The starting design is a 116-residue nanobody that lies across several loops of its target, a YjgF-like protein, touching them with both CDRs and framework. Every structure and every shift in binding described here is computed; none has been measured.

Target sequence: MSVASTHPSLSIVSTPNAPGAIGPYSQAIKVGDLLFCSGCLPVDPSTGAIPDDVAAQTKQALKNLRAVVEAGGSELGKVAKTTVFLKNMNDFLTVNKYYEDAFGDHKPARSAVEVARLPKDVLVEIECIASLK

Starting design: EVQLVESGGGLVQAGGSLGLSCSASGLTDINVVLGWYRQAPGKQREFVARISYSGTTEYADTVKGRFTISRDNAKNTVYLQMNSLKPEDTAVYYCSSDSEFGPMYWGQGTLVTVSS

In silico complex, binder last:
Amino acid sequence: MSVASTHPSLSIVSTPNAPGAIGPYSQAIKVGDLLFCSGCLPVDPSTGAIPDDVAAQTKQALKNLRAVVEAGGSELGKVAKTTVFLKNMNDFLTVNKYYEDAFGDHKPARSAVEVARLPKDVLVEIECIASLK
Amino acid sequence: EVQLVESGGGLVQAGGSLGLSCSASGLTDINVVLGWYRQAPGKQREFVARISYSGTTEYADTVKGRFTISRDNAKNTVYLQMNSLKPEDTAVYYCSSDSEFGPMYWGQGTLVTVSS
């Protein structure tokens, strides 16, 4: 049984190289010149595993984010805004190290926030908005 | 508690077909994604296929065109039809349940052996 299709002004992005959508959302949506990416959890899309520590989780979340951004036809150098969700703000320096490694010299606008709980009890989740131009 | 029970595994000749099923009970979220992973001896578990509550499917590149996933939401059962089987498909196949908020759950697995 199908429901109403996606409006013609929106394009759905899907890739097996990042965790699949597990709820009523898409991995990313294109609209106009912008790519809106859902928060990426540190789930390895090939194994379903979540690394134990925040350093490994951050690397995996950023790998997943890169995969979604690239599947949308953009690149990390075109990310305009990130939001970093942390279970524990004390992990920020560790998260920030791998965030910097992923973006290199590019410095997107950013919010970083501590949250009460993340899906699957992960330590970090990262979302972004990227330019398609 | 979430319980996933696989069935349908067995020995099959290369080029043959086999159907797997998985019965899920105790699901706490109606919007779960059901799926199949497999683990060959000495290798990491790998994604095979998944299907959302609404019927959207996704497949690993190595099985596209040969495997079909489907689900019966009334019975909370997910199926994996495996056609054109190859020896490299030999693995323990695990059913999975993935929800937006909670942890991922796994079945105990069912062995599929594809003989040359």
């Amino acid at each position: 049984m199908s429901v109403a299709s996606t409006h013609p002004s929106l394009s759905i992005v899907s890739t097996p190289n990042a965790p699949g959508a597990i709820g009523p959302y898409s991995q990313a949506i294109k609209v106009g010149d912008l790519l809106f990416c859902s928060g990426c959890l540190p789930v390895d899309p090939s194994t379903g595993a979540i690394p134990d520590d925040v350093a490994a989780q951050t690397k995996q979340a950023l790998k997943n984010l890169r995969a979604v951004v690239e599947a949308g036809g953009s690149e990390l150098g075109k990310v305009a805004k990130t939001t970093v969700f942390l279970k524990n703000m004390n992990d920020f320096l560790t998260v920030n190290k791998y965030y910097e490694d992923a973006f290199g010299d590019h410095k997107p606008a950013r919010s970083a926030v501590e949250v009460a709980r993340l899906p699957k009890d992960v330590l970090v989740e990262i979302e972004c908005i990227a330019s398609l131009k | 508690e979430v319980q996933l029970v696989e069935s349908g595994g067995g020995l099959v000749q290369a080029g043959g077909s086999l159907g797997l099923s998985c019965s899920a009970s105790g699901l706490t979220d109606i919007n779960v994604v059901l799926g199949w992973y497999r683990q060959a001896p000495g290798k990491q578990r790998e994604f095979v296929a998944r299907i959302s509550y609404s019927g959207t499917t996704e497949y690993a590149d190595t099985v596209k065109g040969r495997f079909t996933i489907s689900r019966d939401n009334a019975k909370n059962t997910v199926y994996l039809q495996m056609n054109s089987l190859k020896p490299e498909d030999t693995a323990v196949y695990y059913c999975s349940s993935d929800s937006e908020f909670g942890p991922m759950y796994w079945g105990q697995g069912t062995l599929v052996t594809v003989s040359s």

Numbering runs sequentially along each chain and follows no antibody scheme. In the binder's CDR3, D98 forms a salt bridge with target K120, while S99, F101 and G102 hydrogen-bond to that lysine through backbone groups. Binder V33 and D98 rest against target I22, and binder E58 against target P16. Framework residues Y37, F47, M104 (at the end of CDR3) and W106 meet the target's S46–G48 loop. Each round changes the reference, meaning the best design so far.

Round 1 makes N31Y, E58N and F101L. Under these changes, predicted affinity moves sharply upward. In CDR1, N31 only grazes target I22, whereas Y31 lays its ring against target G23 and P24. In CDR2, the shorter, neutral N58 keeps target P16 and adds a hydrogen bond to S14. L101 retains the backbone bond to target K120 and gains P119. Binder R50 also bonds to the backbone of target T15 and A18, and binder E100 reaches I22. The credit cannot be divided, and all three changes enter the reference.

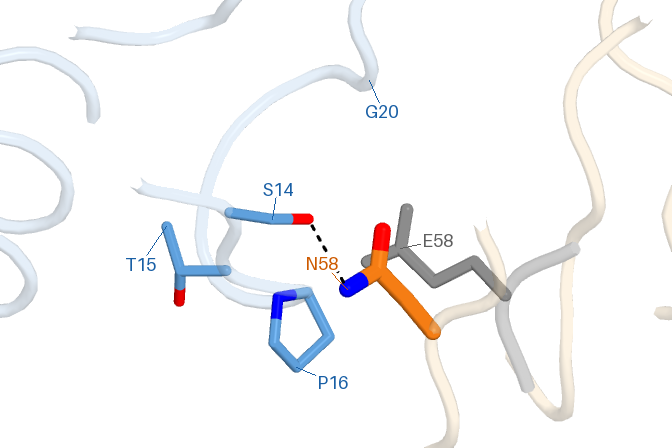
E58N beside target S14, T15, P16 and G20, with the old side chain gray, the new one orange and the target's residues blue. In every panel, a dashed line is a polar contact in that particular model; a bond that most other predictions lack is treated as absent in the text.

Round 2 tries Y31K, V33T and Y53N. Here is what they do in the model: they lower affinity. K31 gives up target G23 and P24, suggesting that a flexible, charged chain replaces the ring poorly. T33 still meets target I22, and position 53 has no stable contact either way. Binder R50 also loses its backbone bonds. The reference stands.

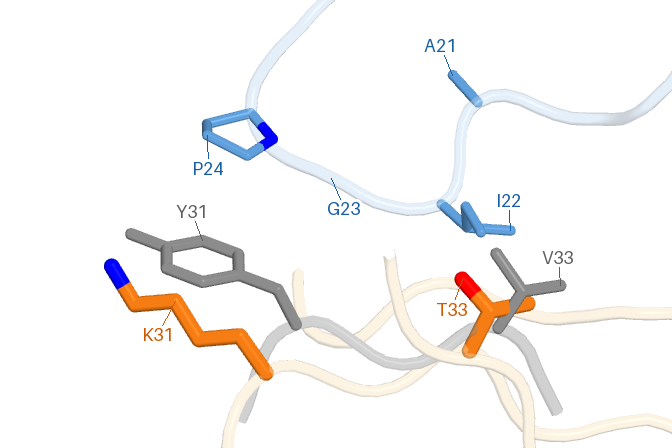
V33T and Y31K with target A21, I22, G23 and P24.

Round 3 brings L101E and G102L to CDR3. The computed result is a regression from the reference. E101 gains a salt bridge with target R117 but loses the P119 packing and the backbone bond to K120, while L102 keeps its own bond to K120. The new charge pair apparently does not cover the cost, and both changes are dropped.

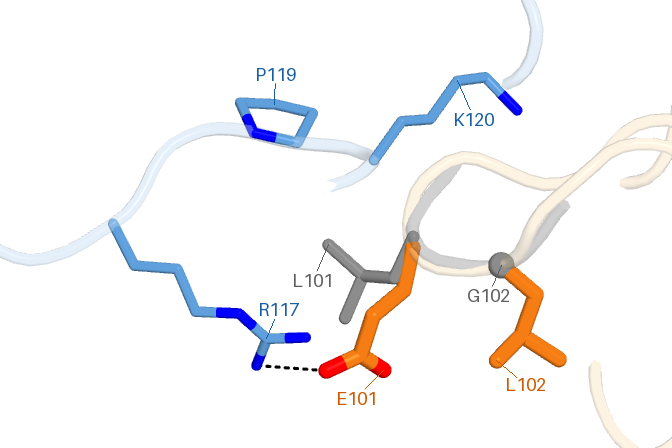
L101E and G102L near target R117, P119 and K120.

Round 4 combines Y59K, S99L and E100R. Adding them should make binding much weaker. Position 59 still only brushes target P16, and L99 still bonds to K120. R100, however, leaves target I22 and G23 and takes over the P119 and K120 contacts that binder L101 held. This suggests a rearranged CDR3, and nothing is kept.

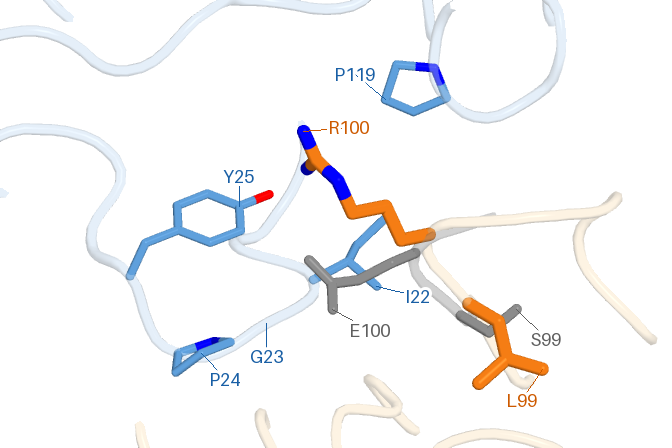
E100R and S99L with target I22, G23, P24, Y25 and P119.

Round 5 pairs Y31N with D98A. Were the binder to take these on, the predicted result would be a large loss of binding. The complex cannot be modelled reliably, so the new contacts are unknown. The changes remove the ring against target G23 and P24 and the carboxylate paired with K120. The starting design holds a pose with N31, which casts suspicion on D98A without isolating it.

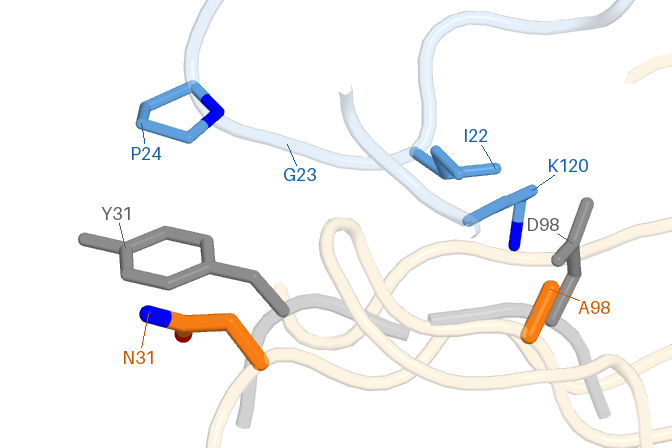
Y31N and D98A with target I22, G23, P24 and K120.

Round 6 makes S54R and N58T in CDR2. Under this pair, modelled affinity moves downward. Position 54 makes no lasting contact as either residue. T58 stays against target P16 but loses the bond to S14, perhaps because its hydroxyl has less reach than the amide. Binder R50 also lets go of target A18, and the reference holds.

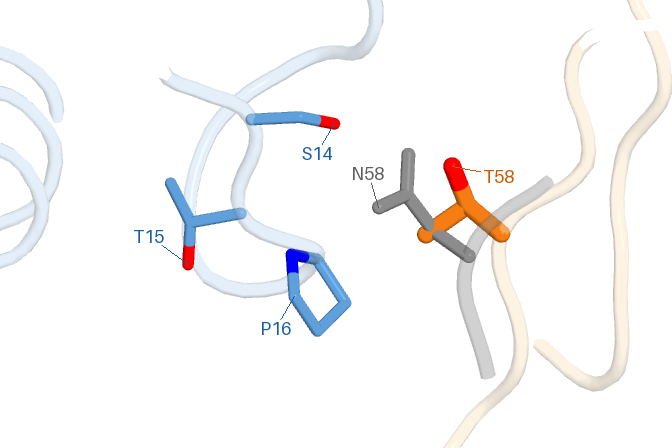
N58T beside target S14, T15 and P16.

Round 7 introduces Y59F and G102S. Their predicted effect is to raise affinity. F59 skims target P16 as the tyrosine did, S102 keeps the backbone bond to target K120, and binder L101 actually loses P119. The contacts do not explain the gain, though serine may restrain the loop more than glycine does. Both changes join the reference.

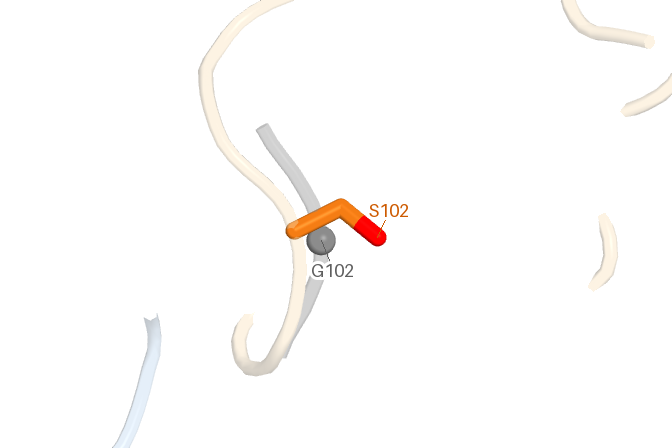
G102S, with no target residue close enough to be drawn.

Round 8 tries S52T, N58E and F59Y. Against the target, this binder is a large predicted regression. T52 remains at the fringe of target A21, and Y59 drifts off P16. E58 keeps P16 but loses the S14 bond, while binder R50 loses its backbone bonds and Y31 loses target G23. The two reversions seem to loosen the CDR2 contacts, although S52T may contribute. None is retained.

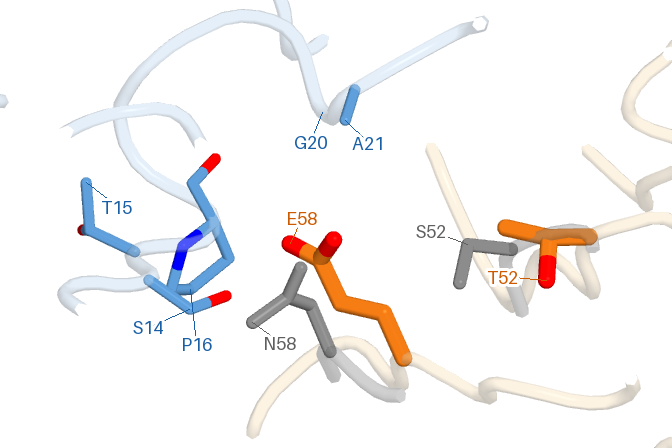
N58E and S52T with target S14, T15, P16, G20 and A21.

Round 9 puts L101G and S102I into CDR3. They should make binding far weaker. No dependable pose emerges. Both original residues bond to target K120 through backbone groups, and a flexible glycine beside a bulky, branched isoleucine may disfavor the loop shape those bonds need. The reference is unchanged.

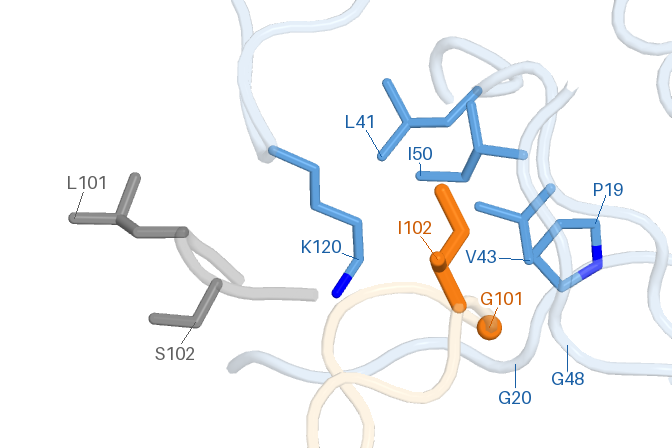
S102I and L101G laid onto the earlier design's pose, with target P19, G20, L41, V43, G48, I50 and K120.

Round 10 makes R50S and T56S. With these, the binder would be expected to suffer a large loss of binding. R50 rests on target G20 and bonds to the backbone of T15 and A18, a role suited to a long side chain rich in hydrogen-bond donors. S50 keeps none of this. Position 56 loses a faint touch on target S14, and binder N58 slips off P16. The arginine is the likelier loss, and both changes are discarded.

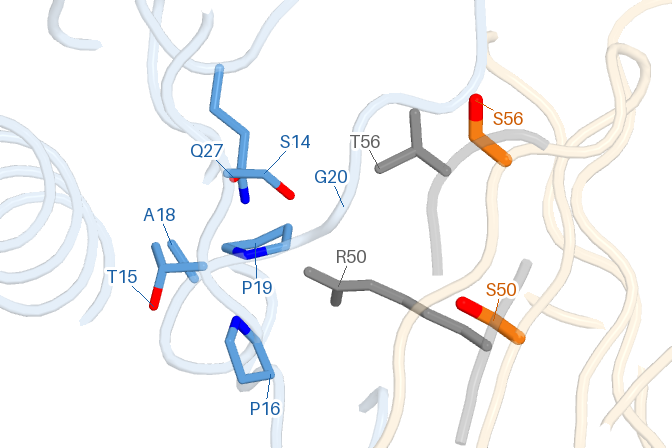
R50S and T56S with target S14, T15, P16, A18, P19, G20 and Q27.

Round 11 combines Y31V and P103I. Under them, computed affinity falls steeply. V31 merely grazes target I22 and leaves G23 and P24, so a small hydrophobe seems no substitute for the ring. I103 has only marginal contact with target I50 and K120, and removing proline may also relax CDR3. The reference stays.

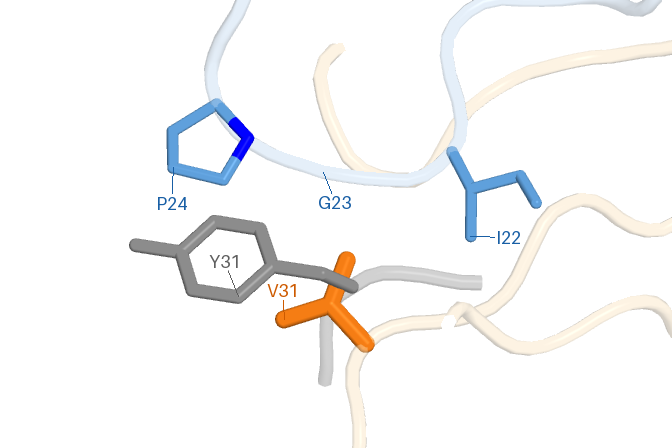
Y31V beside target I22, G23 and P24.

Round 12 pairs N58Y with E100N. Here is their modelled effect: affinity drops a long way. Y58 leans on target S14 without the hydrogen bond and leaves P16, while binder R50 loses its backbone bonds. N100 keeps target I22 but trades G23 for P119 and takes the K120 backbone bond from binder L101, echoing round 4. Both CDR2 and CDR3 are disturbed, and neither change survives.

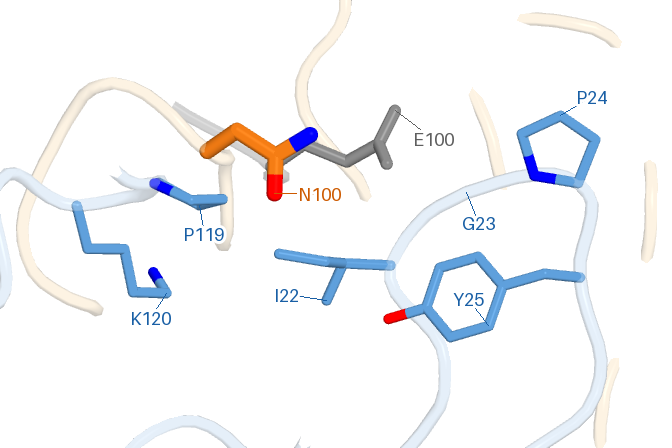
E100N with target I22, G23, P24, Y25, P119 and K120.

Round 13 makes I30K in CDR1 and Y53S in CDR2. The prediction is an improvement on the reference. Neither position holds a consistent target contact before or after. Elsewhere, binder Y37 settles against target G48 and binder L101 regains P119. Any benefit is probably indirect, perhaps through how the loops sit, and both changes are carried forward.

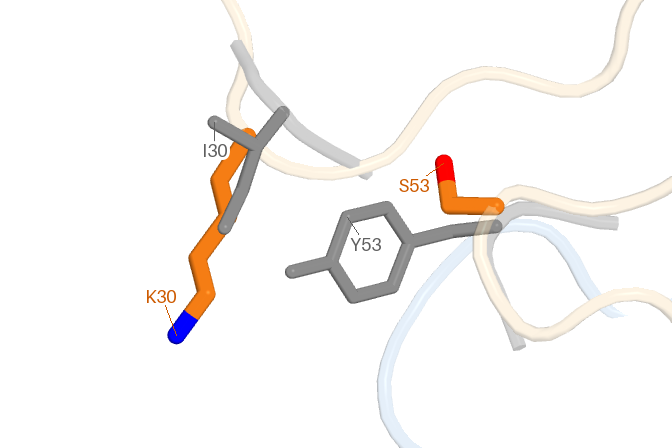
I30K and Y53S, with no target residue near enough to be drawn.

Round 14 tries R50L and L101W. Adding them should weaken binding greatly. Leucine has no side-chain donors for the backbone of target T15 and A18, and L50 falls out of contact; binder N58 loses its S14 bond too. W101 keeps the backbone bond to target K120 but, despite its size, misses P119. Both are set aside.

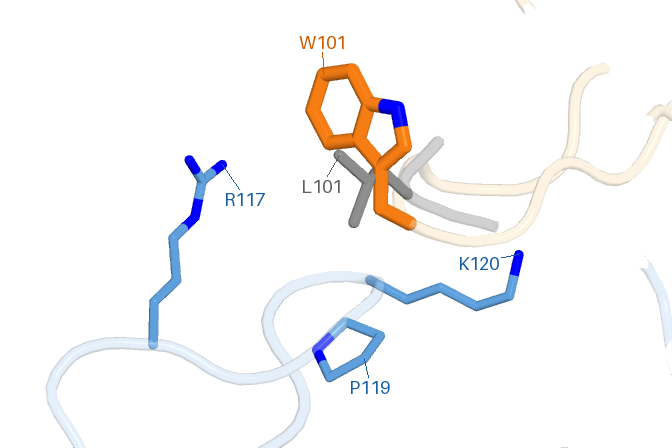
L101W near target R117, P119 and K120.

Round 15 combines N58L and D98W. Were the binder to adopt them, the model would expect a severe loss of binding. The variant has no trustworthy placement on the target. Leucine cannot supply the side-chain bond to target S14, and tryptophan replaces the charge paired with K120 with a large ring. Either could matter, and the reference remains.

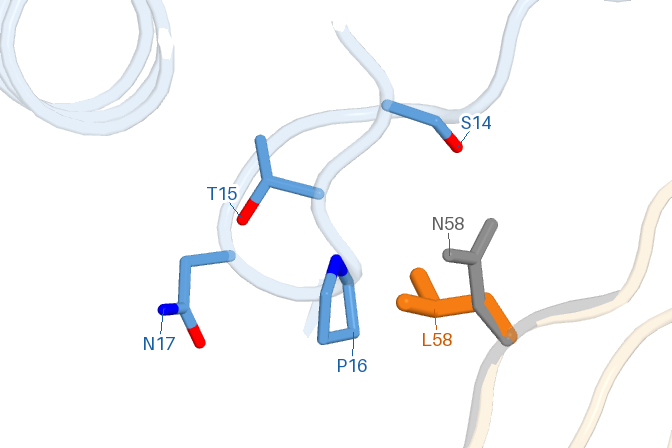
N58L laid onto the earlier design's pose, with target S14, T15, P16 and N17.

Round 16 makes N58E and E100R. Under these changes, predicted affinity moves downward. This time E58 bonds to target S14 and the T15 backbone and keeps P16. R100 bonds to target Y25 and K120, forms a salt bridge with E125 and rests on P119. But it abandons I22 and G23, and binder L101 loses P119. The richer network may not repay the displaced packing, and it is not kept.

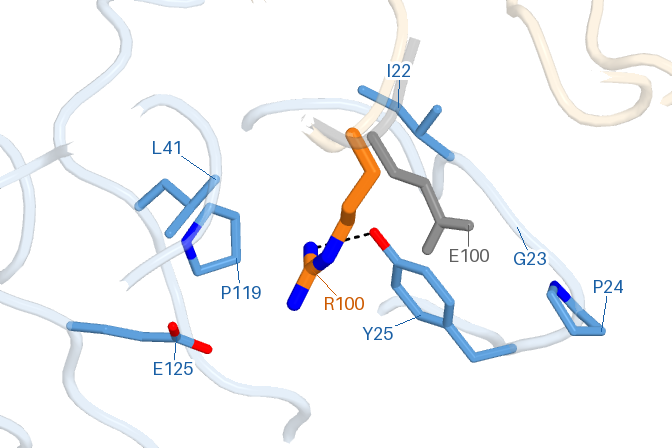
E100R with target I22, G23, P24, Y25, L41, P119 and E125.

Round 17 pairs Y31D with N58E. What they do, by prediction, is lower affinity sharply. D31 only skims target I22, G23 and P24, a nonpolar patch with little to offer a carboxylate. E58 now has just glancing contact around target S14–P16, so its bonds in round 16 look dependent on context. Binder R50 loses target A18, and the reference holds.

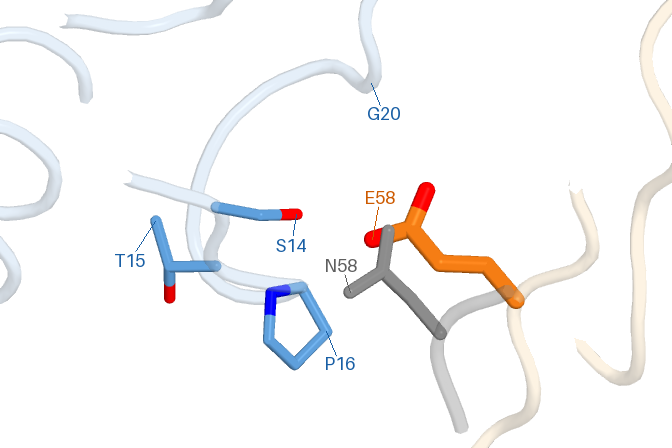
N58E beside target S14, T15, P16 and G20.

Round 18 tries Y31V, D98L and S99E. The computed outcome is a large regression from the reference. The pose is too uncertain to read contacts from. The ring on target G23 and P24 and the salt bridge to K120 are removed together, and an acid at neighboring position 99 does not rescue the complex. None is kept.

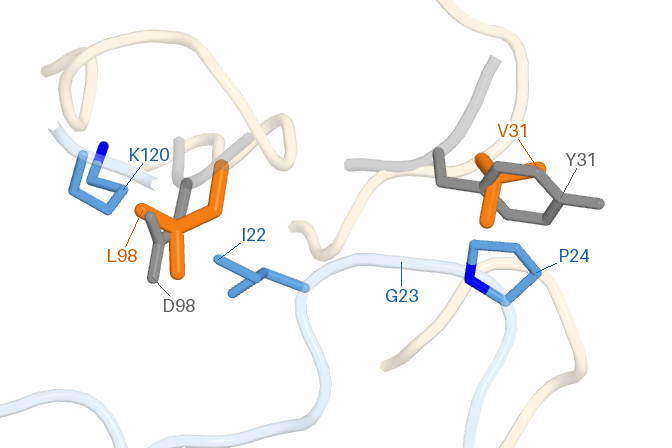
Y31V and D98L with target I22, G23, P24 and K120.

The best design overall is the reference from round 13, carrying I30K, N31Y, Y53S, E58N, Y59F, F101L and G102S. It has a confidently modelled interface and is predicted to bind far better than the start.

Final design: EVQLVESGGGLVQAGGSLGLSCSASGLTDKYVVLGWYRQAPGKQREFVARISSSGTTNFADTVKGRFTISRDNAKNTVYLQMNSLKPEDTAVYYCSSDSELSPMYWGQGTLVTVSS

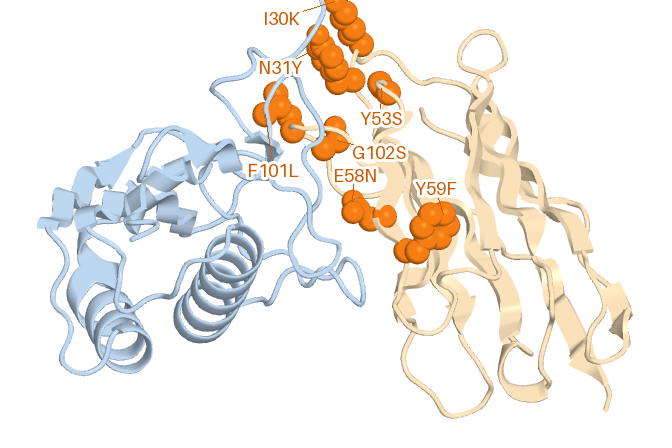
The whole final complex, with the target pale blue, the binder pale orange and side chains that differ from the start as orange spheres.

Because every round bundles changes, preferences at single positions are inferences. Along the target's S14–P24 loop, the predictions favor a tyrosine ring at binder position 31 for G23 and P24, arginine at 50 for the T15 and A18 backbone, and a compact amide at 58 for S14 and P16. Valine at 33 and glutamate at 100 cover target I22, with the glutamate also reaching G23.

Around target K120, they favor aspartate at binder position 98, leucine at 101 beside P119, and small serines at 99 and 102 that preserve the backbone bonding. Binder Y37, Q44, R45, F47 and M104 hold the target's S46–G48 loop and remain untested.

The predictions discourage replacing Y31, R50 or D98; every variant lacking that aspartate loses a reliable pose. They also disfavor bulky residues at 102, and replacements at 100 or 101 that trade existing packing for new charge pairs. Positions with little or no contact, such as 30, 53 and 59, appear to leave room for tuning, provided the contacts on both target loops stay in place.